Interviewer: The target is a pentapeptide repeat-containing protein from Enterobacterales, with this sequence: FMLCDFSGADLTGTEFIGCQFYDRDSRQGGNFSRVILKDASFRSCDLSMADFRYASALGLEIRECRAQG

The starting antibody Fv is: VH: QVQLQQSGPRLVRPSQTLSLTCAISGDSSDNIVSSDSWIRQSPSRGLEWLGRTFSRLKWRNDYAVSVKSRITVNPDTSRNQFTLQLNSVTPEDTALYYCARLEYDLSGPKLRKSFYWGQGTLVTVSS VL: QSALTQPASVSGSPGQSITISCTGTSSNIGYYDFVNWYQQHPDKAPKVLLYEVDQRPSGVSSRFSGSKSGNTASLTISGLQAEDQADYHCSSLDISGLRVFGGGTKLTVL

Here is the predicted structure of the unmutated complex.
């Protein structure tokens, strides 16, 4: 997988199911800083080490995701 | 610090609806995403996960198969609480009921989980 | 019957290490890595001891560790102490995203 950098993106209403956003080799998580996540959802994803700072999270749902770190 | 405080009747007659409320205090910022669950415990069945809800009903609640036909879990965001309703109870629904919250904190450089449990409410179903 | 199988009881002496097993199927423990362990003292609510198989919440001693192989998860308590005497429960997500529990294990510290 390529680098998971979504910073600044508009992900309104996006549903992520079973996605791997954590890279074991680099120990880097997905970059969701400043993303728009209005009414988005994550279900059974690996969100270990993920950065959500300054994201717009109105209506965001997280259904049991990994958050190791 | 988040605290969960349970309330509701401790005695319910068979065929009636068991209703419990879980009030959440110390609620945090827009950087917290949470899901709220009910779990019960009895000597015969141990711990039993019943279901979970989110802030809006359009986000599909999850319910255990064993109670799916009788259970409703509702958020009440205006009062920072959520409720359990279990219809048509029998003595087999006698148990210690817990509410629980799973929080994801988005404010730091990495996502963090936190777990919170209410104090428990023993509900007896008998005539 | 509980969806996950735990021994009904285990015992150990202070300073020893003990392991509690939690066995499920390929549709729960074997499918996801969302195993939780809970410690419950008498008349208290359960407390999350480990999550995601081996992750410790803040404030949980490093004497508690977890692992998983195939359909079996394990909780290991090293340096056993008297206050570790409690009930221990496991849970896992199943393939449908619902959570299921084991039957519980009573740990006695002799």
């Amino acid at each position: 997988f390529m680098l998971c950098d979504f910073s600044g993106a508009d992900l309104t209403g996006t549903e992520f199911i079973g996605c791997q956003f954590y890279d074991r080799d680099s120990r880097q998580g997905g970059n969701f800083s400043r993303v728009i996540l209005k009414d988005a959802s994550f279900r059974s994803c690996d969100l270990s080490m993920a950065d959500f700072r300054y994201a717009s999270a109105l209506g965001l749902e997280i259904r049991e995701c990994r958050a190791q770190g | 610090q988040v605290q969960l405080q349970q309330s509701g009747p401790r005695l319910v007659r068979p065929s009636q609806t068991l209703s419990l409320t879980c009030a959440i205090s110390g609620d945090s910022s827009d950087n917290i995403v949470s899901s709220d669950s009910w779990i019960r415990q009895s000597p015969s069945r141990g711990l039993e996960w019943l279901g979970r809800t989110f802030s809006r009903l359009k986000w599909r609640n999850d319910y255990a198969v064993s109670v799916k036909s009788r259970i409703t879990v509702n958020p009440d965001t205006s009062r920072n609480q959520f409720t359990l309703q279990l219809n048509s109870v029998t003595p087999e629904d006698t148990a210690l009921y817990y509410c629980a919250r799973l929080e994801y904190d988005l404010s730091g450089p990495k996502l963090r989980k936190s777990f919170y449990w209410g104090q428990g409410t023993l509900v007896t179903v008998s005539s | 019957q509980s969806a996950l199988t735990q021994p009904a009881s285990v015992s150990g002496s202070p300073g020893q290490s003990i392991t509690i097993s939690c066995t499920g199927t390929s549709s729960n423990i074997g499918y996801y890595d969302f195993v939780n362990w809970y410690q419950q003292h008498p008349d208290k609510a359960p407390k999350v001891l480990l999550y995601e198989v081996d992750q410790r919440p803040s404030g949980v001693s490093s004497r508690f560790s977890g692992s998983k192989s195939g359909n079996t998860a394990s909780l290991t308590i090293s340096g056993l102490q008297a206050e570790d005497q409690a009930d221990y429960h496991c849970s896992s997500l199943d393939i449908s995203g619902l959570r299921v529990f084991g039957g519980g294990t009573k740990l006695t510290v002799l």

Designer: Every structure and outcome here is computed, and none is confirmed by experiment.

Interviewer: With each chain numbered sequentially, the first round is heavy Leu111Phe. What happens?

Designer: It comes out far behind in the prediction. In the parent, this CDR-H3 leucine nestles against target Leu47, Phe52 and Ala67, while its backbone hydrogen-bonds to that of target Ala50. The variant yields no reliable pose, so I can only infer that a rigid ring fits this hydrophobic patch poorly. Leucine stays.

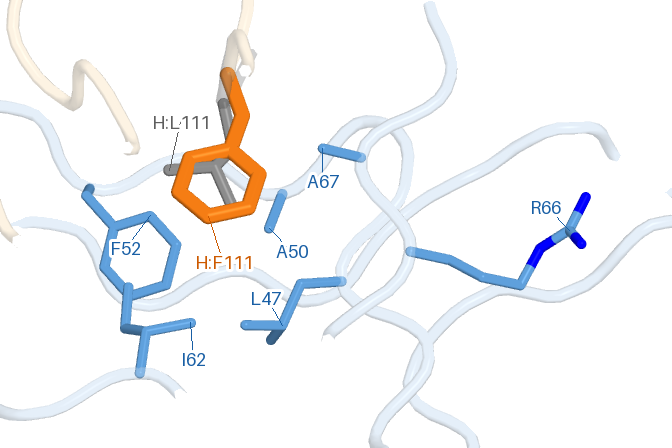
Heavy Leu111Phe is shown with the old side chain in gray, the new one in orange, and target Leu47, Ala50, Phe52, Ile62, Arg66 and Ala67 in blue. In every panel, a dashed line is a polar contact in that particular model; a bond that most other predictions lack is treated as absent in the text.

Interviewer: What about light Tyr32His, in CDR-L1?

Designer: That is a predicted gain, and the variant becomes the parent. The tyrosine rests against target Ser44, whereas the smaller histidine makes no consistent contact with the target. The tyrosine's contact appears dispensable, but the contacts do not explain why replacing it helps.

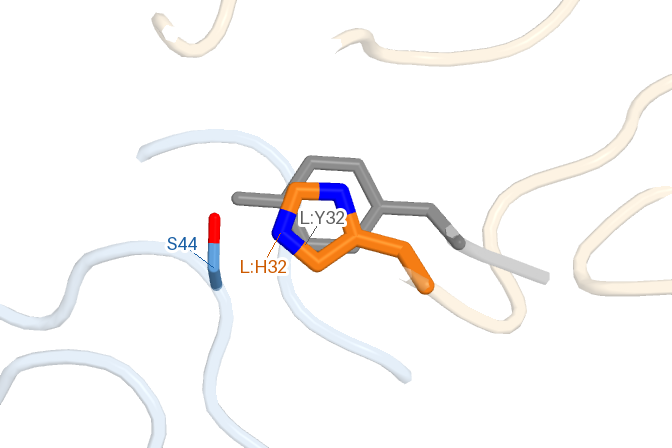
Light Tyr32His is shown beside target Ser44.

Interviewer: How does heavy Leu111Phe fare on this new parent?

Designer: Predicted binding is again greatly reduced, and the mutation is dropped. This time there is a pose to inspect. Phenylalanine keeps the packing against target Leu47, Phe52 and Ala67 and the backbone bond to Ala50, and adds packing against Ala50 and Ile62. Heavy Trp59 also picks up target Ser41. More contact need not mean a better fit, and the extra bulk may strain the loop.

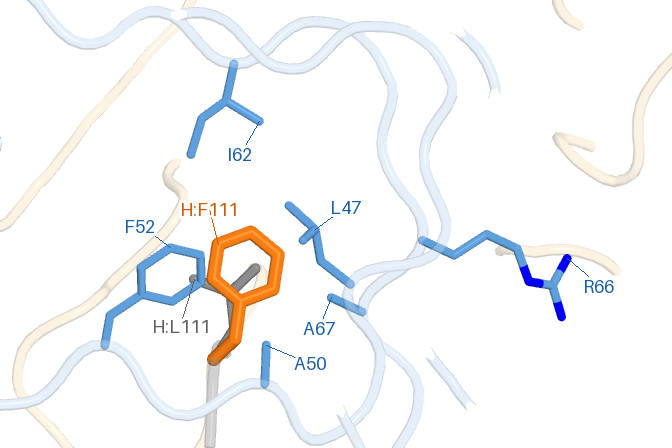
Heavy Leu111Phe appears among target Leu47, Ala50, Phe52, Ile62, Arg66 and Ala67.

Interviewer: What does heavy Val33Pro do in CDR-H1?

Designer: It is strongly disfavored by the calculation, so valine remains. Valine lies against target Leu60, Glu61 and Ile62, where a loop runs into a strand. Proline retains the two hydrophobic partners but loses Glu61. It also restricts the backbone and lacks an amide hydrogen, which may matter more than the missing contact.

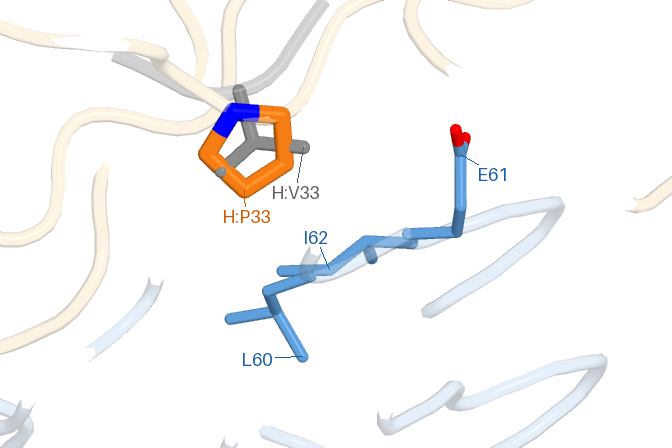
Heavy Val33Pro is drawn with target Leu60, Glu61 and Ile62.

Interviewer: And heavy Tyr104Asp, in CDR-H3?

Designer: It gives a large predicted loss, and the parent stands. The tyrosine leans on target Ile62 and hydrogen-bonds to the backbone of target Cys65. With aspartate, the complex cannot be placed with confidence. A short, charged side chain is plausibly a poor substitute for a ring covering a nonpolar residue.

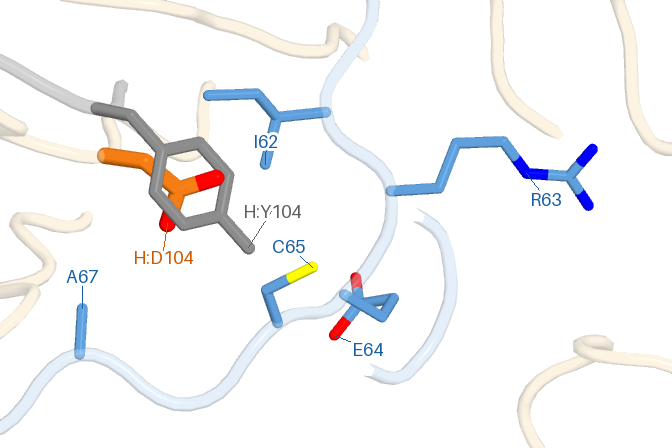
Heavy Tyr104Asp is laid onto the parent's pose, with target Ile62, Arg63, Glu64, Cys65 and Ala67.

Interviewer: The next round is heavy Arg56Tyr, in CDR-H2. Where does it land?

Designer: Far behind the parent in the prediction, so arginine is kept. Arginine lies along target Gly59 and Leu60. Tyrosine shifts to target Leu58 and Gly59 and hydrogen-bonds to the Gly59 backbone, while heavy Trp59 gains contact with target Asp39, Ala40 and Ser41. Losing the Leu60 contact or the positive charge may outweigh these additions, though the contacts alone do not account for so large a drop.

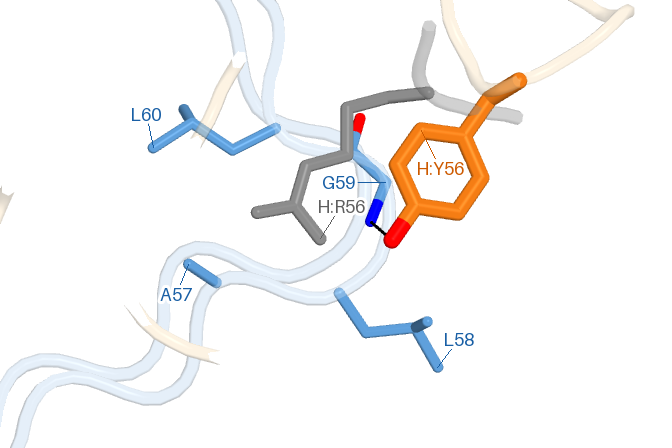
Heavy Arg56Tyr is shown with target Ala57, Leu58, Gly59 and Leu60.

Interviewer: What comes of light Leu93Ser, in CDR-L3?

Designer: Predicted binding is improved, and the serine joins light His32 in the parent. Leucine merely presses against target Glu64, while serine forms a hydrogen bond with it. A small polar side chain probably suits that carboxylate better than a bulky hydrocarbon, which can shield a charge from water without offering anything in return.

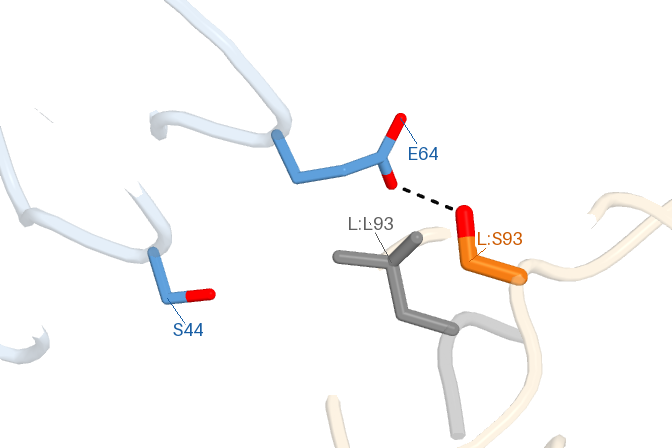
Light Leu93Ser appears with target Ser44 and Glu64.

Interviewer: How about heavy Pro109Met, in CDR-H3?

Designer: The calculation disfavors it, and it is not carried forward. Proline only grazes target Met49, Ala50, Asp51 and Arg53, whereas methionine settles against Arg53. Since a firmer contact does not help, proline's value may lie in shaping the loop that presents heavy Lys110 and Leu111.

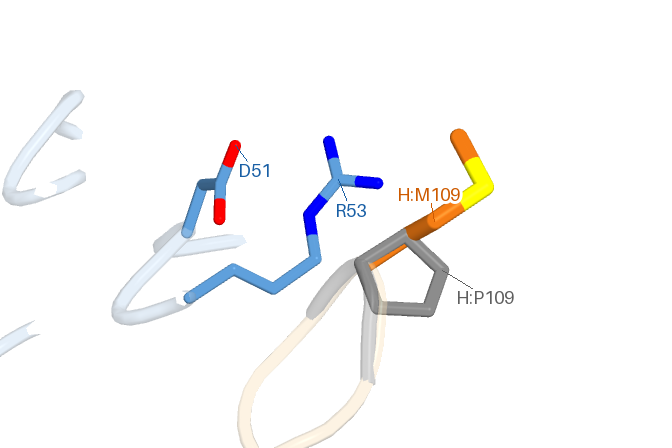
Heavy Pro109Met is drawn beside target Asp51 and Arg53.

Interviewer: What happens next door with heavy Lys110Arg?

Designer: Predicted binding is essentially unchanged, and the parent keeps lysine. Lysine contacts target Met49 and Gly69 and hydrogen-bonds to the Gly69 backbone. Arginine holds on to Met49 alone. Either long, positive side chain seems to serve, which suggests that the Gly69 contacts are not essential in themselves.

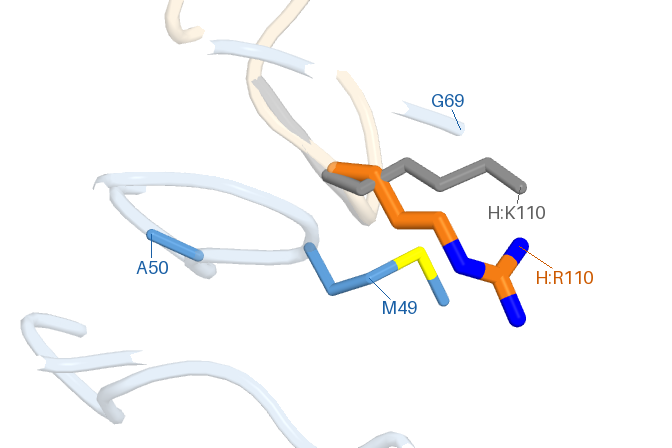
Heavy Lys110Arg is shown with target Met49, Ala50 and Gly69.

Interviewer: And heavy Pro109Leu?

Designer: It comes out behind in the prediction, leaving proline in place. Like methionine, leucine trades proline's glancing contacts for packing against target Arg53. An unbranched and a branched hydrophobic side chain give the same result, consistent with the loop benefiting from proline's constrained backbone.

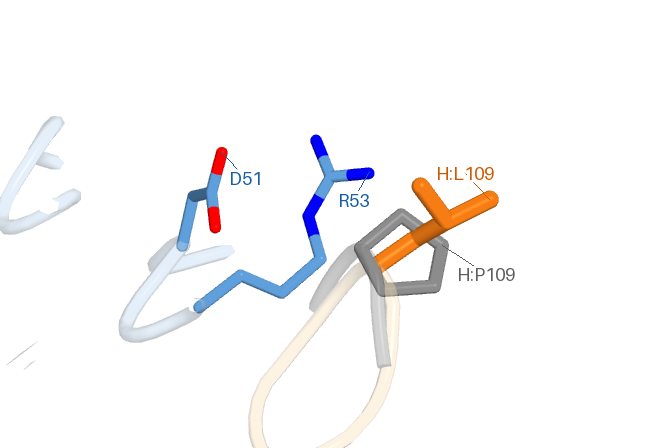
Heavy Pro109Leu appears beside target Asp51 and Arg53.

Interviewer: What is the result for heavy Tyr104Val?

Designer: A steep predicted loss, so the parent is retained. No trustworthy pose emerges to compare with the tyrosine's contacts at target Ile62 and Cys65. Valine is uncharged and hydrophobic, so aspartate's charge cannot be the whole story at this position. Both replacements are short and lack a ring, which points to reach or aromatic shape.

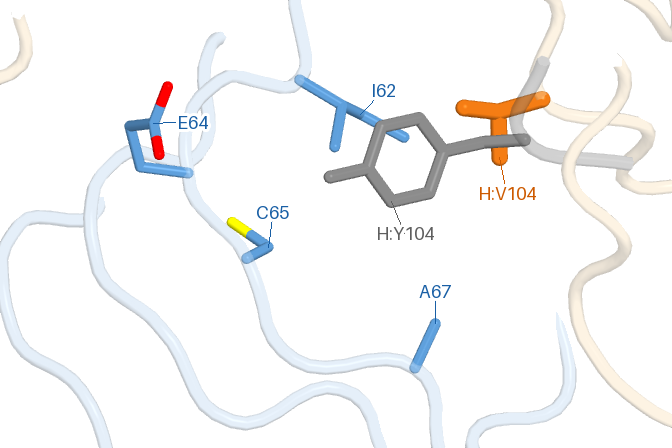
Heavy Tyr104Val is drawn with target Ile62, Glu64, Cys65 and Ala67.

Interviewer: How does heavy Leu111Trp compare with the parent?

Designer: Predicted binding is sharply reduced, and leucine stays. The variant has no dependable pose, so its contacts are unknown. Together with the phenylalanine rounds, it suggests that the patch formed by target Leu47, Phe52 and Ala67 suits a medium aliphatic side chain better than a larger aromatic one.

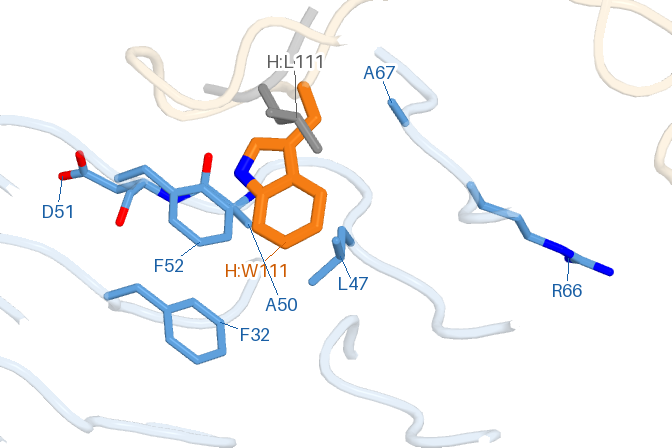
Heavy Leu111Trp is overlaid on the parent's pose, among target residues including Phe32, Leu47, Ala50, Phe52 and Ala67.

Interviewer: What about heavy Tyr104Phe?

Designer: It comes out ahead in the prediction and becomes the parent. Phenylalanine gives up the hydrogen bond to target Cys65, keeps target Ile62 and adds target Ala67. Elsewhere, heavy Val33 loses contact with target Glu61, and hydrogen bonds disappear between light Gln55 and the target Gly69 backbone and between light Ser93 and target Glu64. Read alongside aspartate and valine, this suggests that the ring is what counts, and that it sits more comfortably on this nonpolar surface without a hydroxyl.

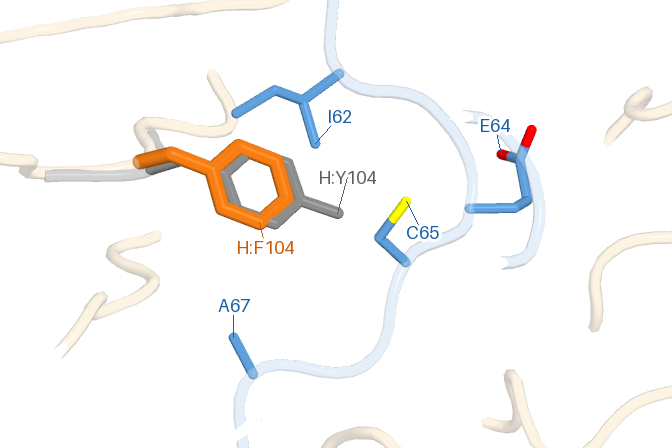
Heavy Tyr104Phe is shown with target Ile62, Glu64, Cys65 and Ala67.

Interviewer: What does heavy Phe54Tyr do in CDR-H2?

Designer: It brings a predicted loss and is set aside. Phenylalanine spans target Glu61 and Arg63 on the strand, while tyrosine contacts only Arg63. The hydrogen bonds from light Gln55 and Ser93 return, but do not make up the difference. The added hydroxyl may push the ring away from Glu61.

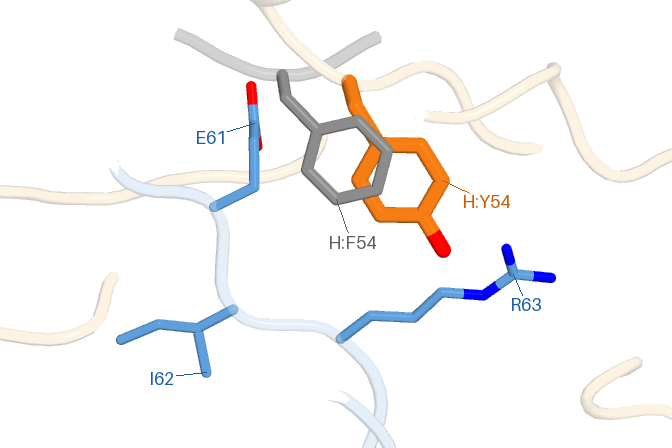
Heavy Phe54Tyr appears with target Glu61, Ile62 and Arg63.

Interviewer: And heavy Arg52Lys, in the same CDR?

Designer: Predicted binding is reduced, so arginine remains. It forms a salt bridge with target Glu64, despite sitting near the positive charge of target Arg63. Lysine escapes that close approach but hardly reaches Glu64. The same light chain hydrogen bonds reappear, again without rescuing the variant. Arginine's longer reach and broad guanidinium group probably secure a salt bridge that is worth the repulsion.

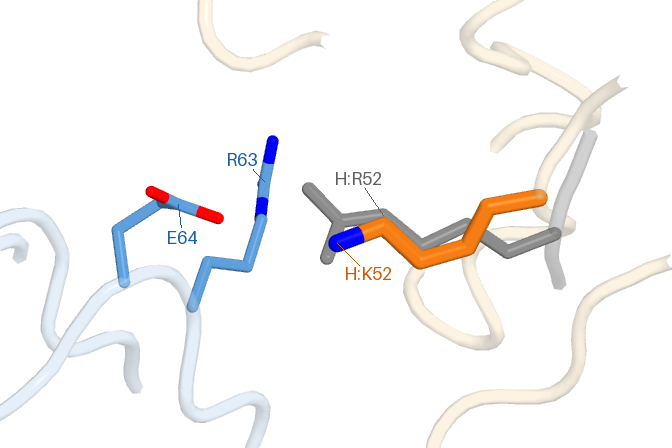
Heavy Arg52Lys is drawn beside target Arg63 and Glu64.

Interviewer: How does heavy Gly108Ser fare, in CDR-H3?

Designer: It is heavily disfavored by the calculation, and glycine is kept. Glycine brushes target Asp51 and Arg53, and serine brushes only Arg53. Light Ser93 regains its bond to target Glu64, but heavy Lys110 loses both its packing and its hydrogen bond at target Gly69. Heavy Lys110Arg sheds those contacts at no evident cost, so the likelier cause is that the loop needs a backbone conformation most accessible to glycine.

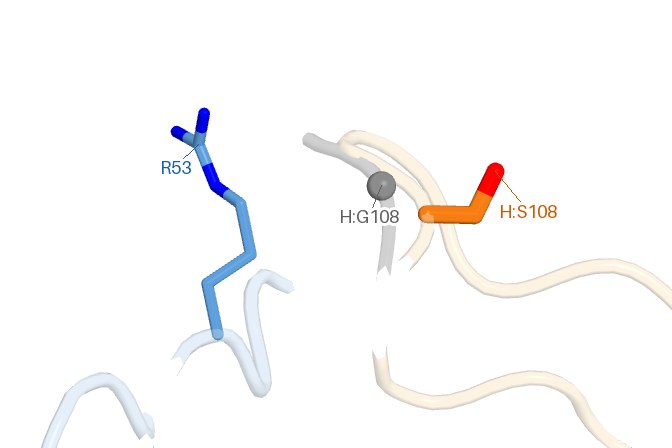
Heavy Gly108Ser is shown next to target Arg53.

Interviewer: Which design is best overall?

Designer: The one carrying light Tyr32His + light Leu93Ser + heavy Tyr104Phe. It comes out far ahead of the start in the prediction, and its interface is modelled with confidence.

Its sequence is: VH: QVQLQQSGPRLVRPSQTLSLTCAISGDSSDNIVSSDSWIRQSPSRGLEWLGRTFSRLKWRNDYAVSVKSRITVNPDTSRNQFTLQLNSVTPEDTALYYCARLEFDLSGPKLRKSFYWGQGTLVTVSS VL: QSALTQPASVSGSPGQSITISCTGTSSNIGYHDFVNWYQQHPDKAPKVLLYEVDQRPSGVSSRFSGSKSGNTASLTISGLQAEDQADYHCSSSDISGLRVFGGGTKLTVL

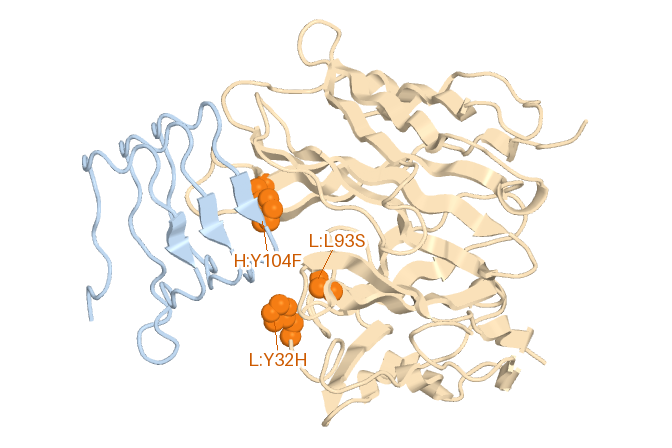
The whole final complex is shown with the target in pale blue, the binder in pale orange and the side chains that differ from the start as orange spheres.

Interviewer: What does this target want from a binder?

Designer: The predictions favor closely fitted hydrophobic side chains on CDR-H3: leucine at heavy 111 against target Leu47, Phe52 and Ala67, and phenylalanine at heavy 104 against target Ile62 and Ala67. They favor keeping heavy Gly108 and Pro109, probably for loop shape, while heavy 110 accepts lysine or arginine. Along the target stretch from Gly59 to Arg63, they prefer heavy Val33, Phe54 and Arg56.

Around target Glu64 they favor polar partners, namely heavy Arg52 for its salt bridge and the small light Ser93, although that serine touches Glu64 without a hydrogen bond in the best design. Histidine is preferred to tyrosine at light 32, for unclear reasons. Modelled salt bridges also join heavy Asp62 to target Arg63 and light Asp33 to target Arg66, but no round tests them.

The calculations argue against aromatic bulk at heavy 111, short side chains at heavy 104, proline at heavy 33, lysine at heavy 52, and tyrosine at heavy 54 or 56. On this surface, they appear to favor side chain fit and loop shape over simply adding contacts or hydrogen bonds.